Biochemist: The target is a helix-turn-helix domain-containing protein from Eubacteriales: MIDMISFRELLINAKNGDEKALMEMFDLFRPMIENASRSANRKDEDLHDIIVMAFIQAISKFPIDKP

The starting nanobody is: QVQLVESGGGVVQPGRSLRLSCAASGFTSNPIFMGWYRQAPGKQRELVASINLIGDEPNYADSVKGRFTISRDNSKNTMYLQMNSLKPEDTAVYYCATREVTPRTLRLYAHWGQGTQVTVSS

This is the structural model for those sequences.
Amino acid sequence: MIDMISFRELLINAKNGDEKALMEMFDLFRPMIENASRSANRKDEDLHDIIVMAFIQAISKFPIDKP
Amino acid sequence: QVQLVESGGGVVQPGRSLRLSCAASGFTSNPIFMGWYRQAPGKQRELVASINLIGDEPNYADSVKGRFTISRDNSKNTMYLQMNSLKPEDTAVYYCATREVTPRTLRLYAHWGQGTQVTVSS
């Protein structure tokens, strides 16, 4: 489990496009992403791709509340 | 389809300034991750500066900190590099790049421009 200081550093690196940081962010939010990627109670792969792209975009837009 | 076009390179004397531009087209939305890279003859391509979608955490190579400023204008889908106090060591071909995620595989890949030459010499 990642603490709040480690999460801030992870977010900063992900906002800069660091591949490892982006993958760790995805892993942290995987249950939410997978749940949102279902349509008619089954996996929708096109929706999954849309949700993943929206998630990456949201990371870049997420405000950092003081370093 | 996807195209990155650099401009603004040239030959300048040490201590002078240049401003590079990178126009991005063919993307369905503004690229999330953009950056400037450079490659001097006989050297590996290196990151100069990177910027995310909203521009709140720009990153710079140590060799250019305090001299170069990266920015972007999302209304024009264009990225800029303001290069001040240029040194002969800054001589290189400068490349604009984007990094995109393949959502199925979660892999990043890059789109590259053709490059613009910056030469700093007396």

Structural biologist: All structures and mutation outcomes here are inferred from computer predictions rather than measured.

Biochemist: Numbering each chain sequentially, what do I32Y and R99Y do to the binder in the first round?

Structural biologist: They are expected to hurt. Both install a bulky aromatic side chain, in the CDR1 and CDR3 loops respectively, and R99Y also removes a positive charge. Neither design can be placed reliably on the target, so no contacts explain the result. The start remains our incumbent, the best design so far.

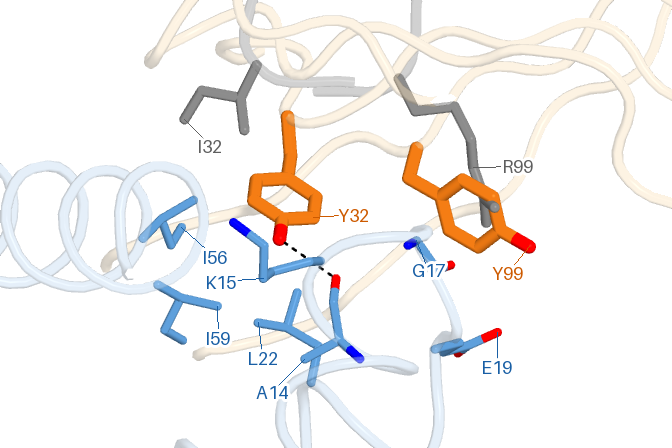
I32Y and R99Y with target Gly17, Glu19 and Ile56, showing old side chains in gray, new ones in orange and target residues in blue. Dashes in these pictures mark polar contacts in a single prediction; the discussion ignores those that don't recur across predictions.

Biochemist: What about P103A with L106F, both in CDR3?

Structural biologist: That is a predicted loss. Alanine frees the backbone from proline's ring, while phenylalanine enlarges a hydrophobic side chain. The binder's position is still uncertain, and I can't separate their effects.

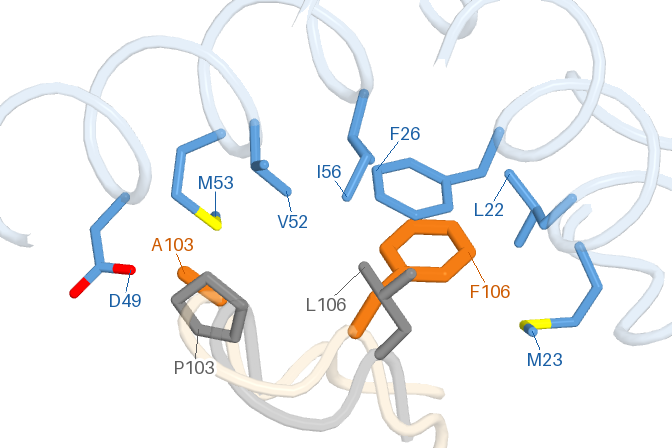
P103A and L106F with target Phe26, Asp49, Val52 and Met53.

Biochemist: And R99K alone?

Structural biologist: The prediction is essentially unchanged, so the incumbent stays. Lysine preserves the positive charge on a long, flexible side chain, though there is no dependable interface to interpret.

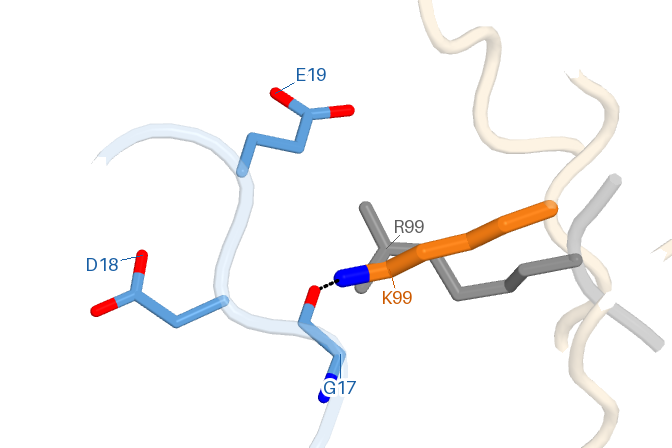
R99K with target Gly17, Asp18 and Glu19.

Biochemist: How does P103S fare?

Structural biologist: It is expected to hurt. Serine is small, polar and less constrained than proline. Perhaps CDR3 benefits from proline's stiffness, but I have no trustworthy contacts to support that.

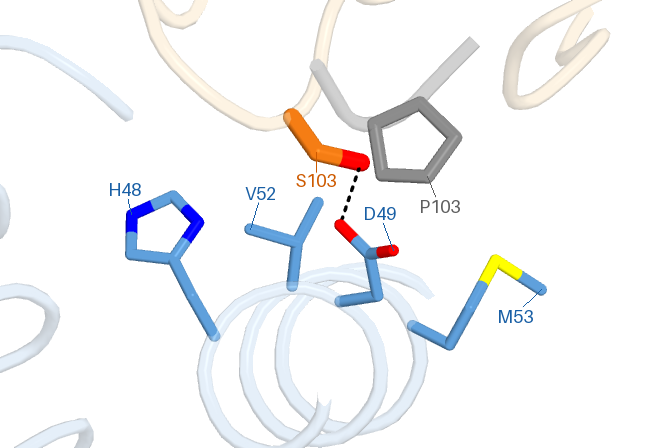
P103S with target His48, Asp49, Val52 and Met53.

Biochemist: What happens with P103H and R104A together?

Structural biologist: Another predicted loss, again without a settled placement. CDR3 trades its proline for an imidazole side chain and sheds the neighboring positive charge. Either mutation could be responsible.

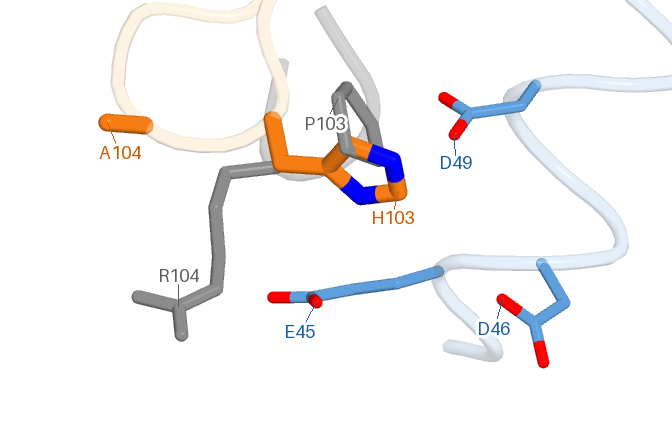
P103H and R104A with target Glu45, Asp46 and Asp49, the old binder superimposed on the new pose.

Biochemist: And D56E in CDR2, paired with R104T?

Structural biologist: This pair is also expected to hurt. One mutation lengthens an acidic side chain, and the other replaces arginine with a short, neutral one. The geometry is too uncertain to say which matters, and the start is still the incumbent.

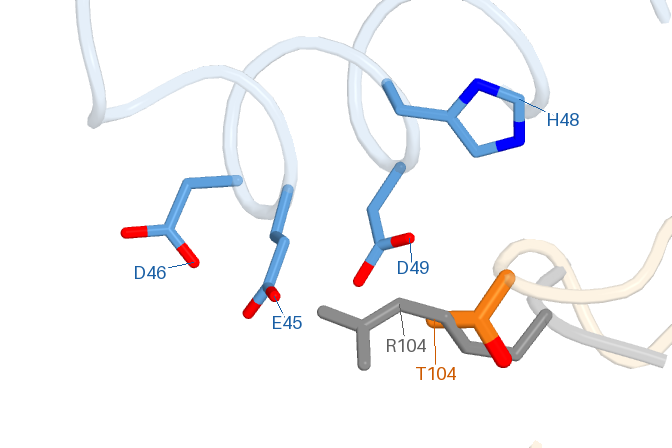
R104T with target Glu45, Asp46, His48 and Asp49.

Biochemist: What does L108V do in CDR3?

Structural biologist: It brings a predicted gain and is carried forward. With leucine there was no reliable placement; now the binder settles with Val108 against target Glu19, Leu22, Met23 and Phe26. Valine is shorter and branches closer to the backbone, so it may fit this largely hydrophobic helical surface more easily.

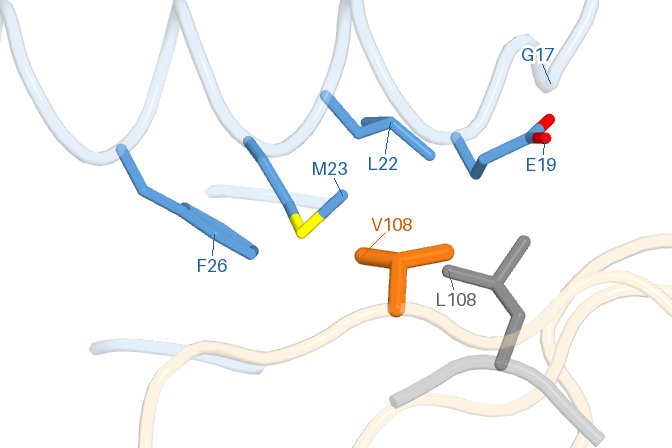
L108V with target Glu19, Leu22, Met23 and Phe26.

Biochemist: On that incumbent, how does E57I in CDR2 turn out?

Structural biologist: As a predicted loss. The binder's Glu57 only grazes target Ser60 and Lys61, yet with isoleucine the whole placement becomes uncertain. An acidic group may suit the lysine's neighborhood better than a greasy one, but such faint contacts don't really explain the result.

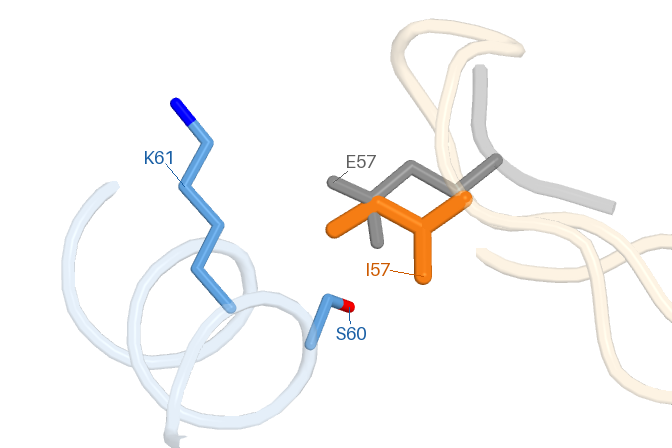
E57I with target Ser60 and Lys61.

Biochemist: And N52T, in the same loop?

Structural biologist: That is expected to hurt. The binder's Asn52 rests against target Ser60, whereas threonine merely brushes target Lys15. Elsewhere, binder Pro103 gains a backbone hydrogen bond to target His48, but binder Arg99 loses its salt bridge to target Glu19. The interface seems to shift, in an unfavorable trade.

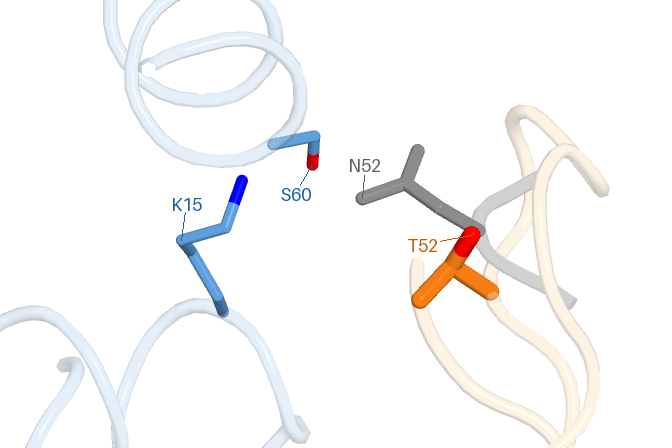
N52T with target Lys15 and Ser60.

Biochemist: What comes of R104H in CDR3?

Structural biologist: A predicted loss. The binder's Arg104 lies against target Glu45, forms salt bridges with Glu45, Asp46 and Asp49, and makes a backbone hydrogen bond to Asp49. With histidine, no clear arrangement survives. Being shorter and mostly neutral, it probably cannot engage that acidic cluster as arginine does.

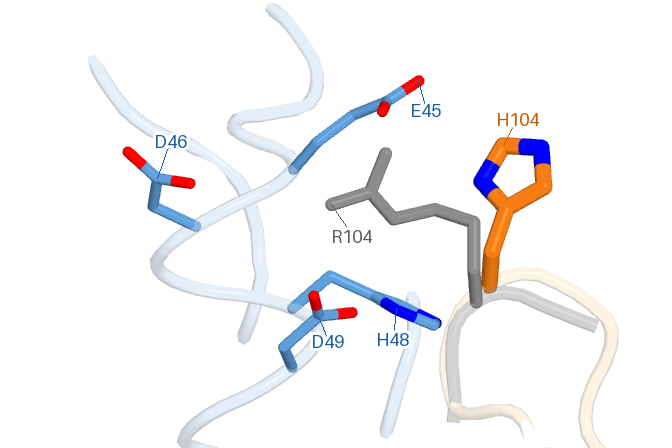
R104H with target Glu45, Asp46, His48 and Asp49.

Biochemist: How about N52W in CDR2?

Structural biologist: It is expected to help, and joins L108V in the incumbent. Where asparagine met only target Ser60, tryptophan reaches Lys15, Leu22 and Ile56 as well, and hydrogen-bonds to the Lys15 backbone. Its broad ring system can span these parts of the target while offering a hydrogen bond donor, plausibly explaining its advantage over both asparagine and threonine. Binder Leu106 also picks up contact with target Arg30.

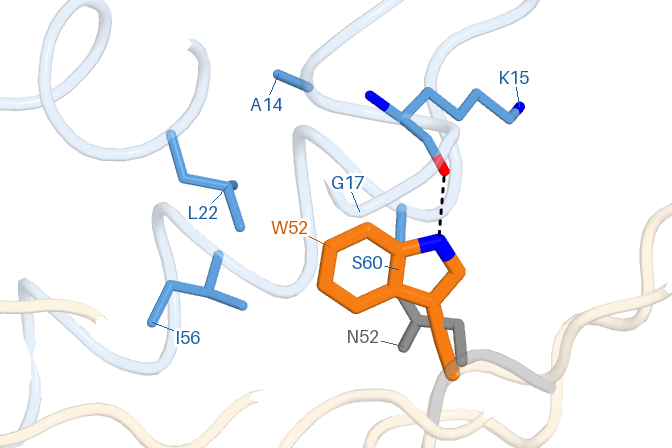
N52W with target Lys15, Leu22, Ile56 and Ser60.

Biochemist: What does the round with W52N and I54G show?

Structural biologist: A large predicted loss, with no credible placement left. It undoes the tryptophan and strips away the binder's Ile54 side chain, which lay against target Met53, Ile56 and Gln57. The previous incumbent had a defined placement with Asn52, so glycine probably adds damage of its own, by removing packing or loosening CDR2.

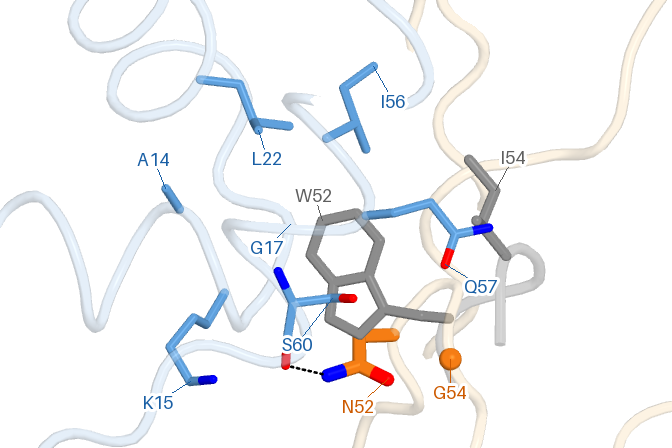
W52N and I54G with target Lys15, Ile56, Gln57 and Ser60.

Biochemist: And I32V in CDR1?

Structural biologist: It is predicted to be about neutral, so the binder keeps Ile32. Both side chains touch target Ile56, suggesting that the smaller valine suffices. Binder Arg99 does lose its packing against target Gly17 and salt bridge to Glu19, and binder Val101 loses target Met53. The contacts don't explain why that costs so little.

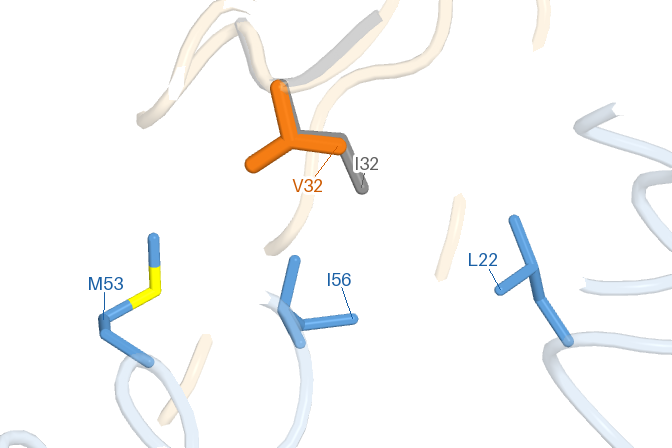
I32V with target Leu22, Met53 and Ile56.

Biochemist: What about N30Y with I32Q, also in CDR1?

Structural biologist: They are expected to hurt badly. Binder Asn30 and Ile32 sat against target Met53 and Ile56 respectively, and neither replacement keeps a consistent contact. Binder Val101 and Pro103 also leave target Met53, and binder Arg99 loses its salt bridge. New contacts, from Arg99 to target Leu22 and from the Pro103 backbone to target His48, apparently don't compensate. Tyrosine may be too bulky here, or glutamine too polar.

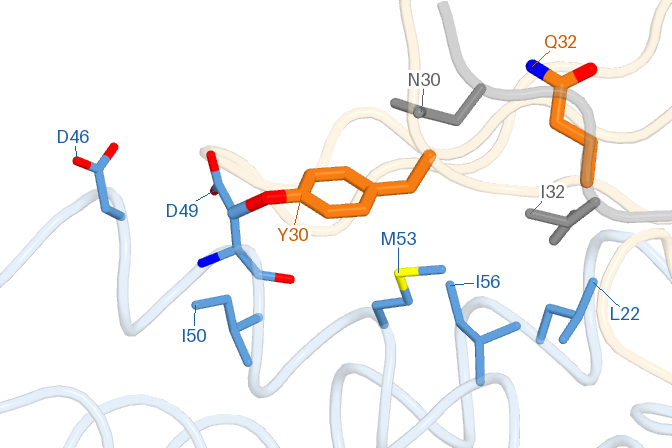
N30Y and I32Q with target Asp49, Ile50, Met53 and Ile56.

Biochemist: How do R99K and L106K do together in CDR3?

Structural biologist: They give a predicted gain, and both are kept. Like arginine, binder Lys99 touches target Gly17, hydrogen-bonds to its backbone and forms a salt bridge with Glu19, but it also packs against Glu19. Binder Lys106 retains leucine's contacts with target Phe26 and Val52, gives up Arg30, and adds packing and a hydrogen bond with His48. Lysine's hydrocarbon stem and polar tip may suit that mixed surface.

Meanwhile, binder Ile54 loses target Ile56, and binder Val108 loses target Phe26. R99K alone was neutral, but in the starting design, so neither mutation can take sole credit here.

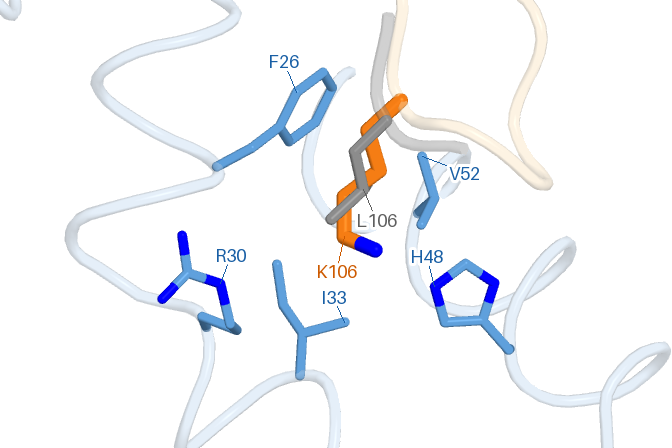
L106K with target Phe26, Arg30, His48 and Val52.

Biochemist: And F33P in CDR1 with E57R in CDR2?

Structural biologist: The predicted loss is large, and the incumbent stays. Binder Phe33 covered target Asn16 and Gly17, while binder Glu57 skimmed target Ser60 and Lys61; the variant cannot be positioned reliably. Proline removes an aromatic surface and restricts the backbone, and arginine may repel target Lys61. Either or both could matter.

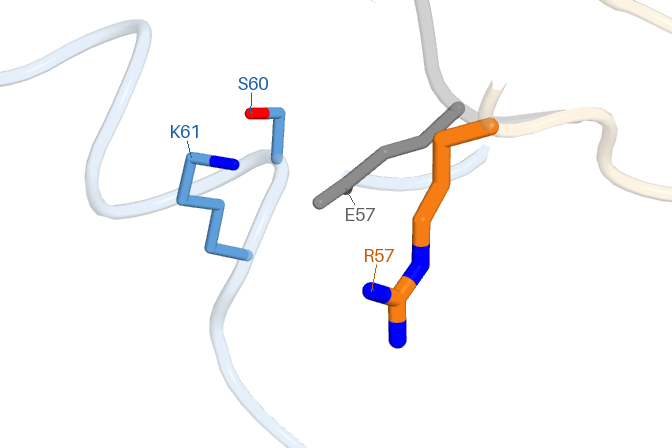
E57R with target Ser60 and Lys61, the variant superimposed on the earlier design's pose.

Biochemist: Which design comes out best overall?

Structural biologist: The one carrying N52W, R99K, L106K and L108V. It represents a large predicted gain over the start, though confidence in its modelled interface is only moderate.

Its sequence is: QVQLVESGGGVVQPGRSLRLSCAASGFTSNPIFMGWYRQAPGKQRELVASIWLIGDEPNYADSVKGRFTISRDNSKNTMYLQMNSLKPEDTAVYYCATKEVTPRTKRVYAHWGQGTQVTVSS

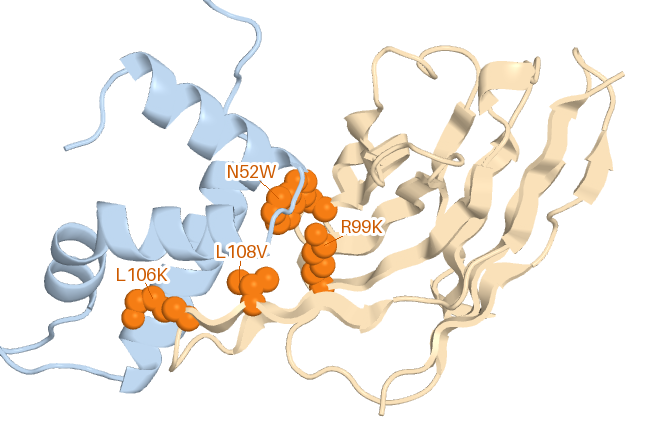
The whole final complex, with the target pale blue, the binder pale orange and side chains that differ from the start as orange spheres.

Biochemist: So what does this target want from a binder?

Structural biologist: The predictions favor a hydrophobic center flanked by positive charges. In the center, they prefer a large aromatic at binder position 52, reaching target Lys15, Leu22 and Ile56, and a compact valine at 108 against target Leu22 and Met23. Binder Ile32, Phe33, Ile54, Val101 and Pro103 supply further packing, with valine tolerated at 32.

Around that, they favor arginine at binder position 104 for the target's Glu45, Asp46 and Asp49, and a positive side chain at 99 for target Glu19. Lysine at 106, seen only alongside Lys99, offers a stem for target Phe26 and Val52 and a hydrogen bond for His48.

They disfavor small polar residues at binder position 52, isoleucine at 57, and the replacements tried for Pro103 and Arg104. The steepest predicted losses come from paired mutations that disturb packing in CDR1 or CDR2, so glutamine at 32, proline at 33 and glycine at 54 warrant caution, although each came with a second mutation.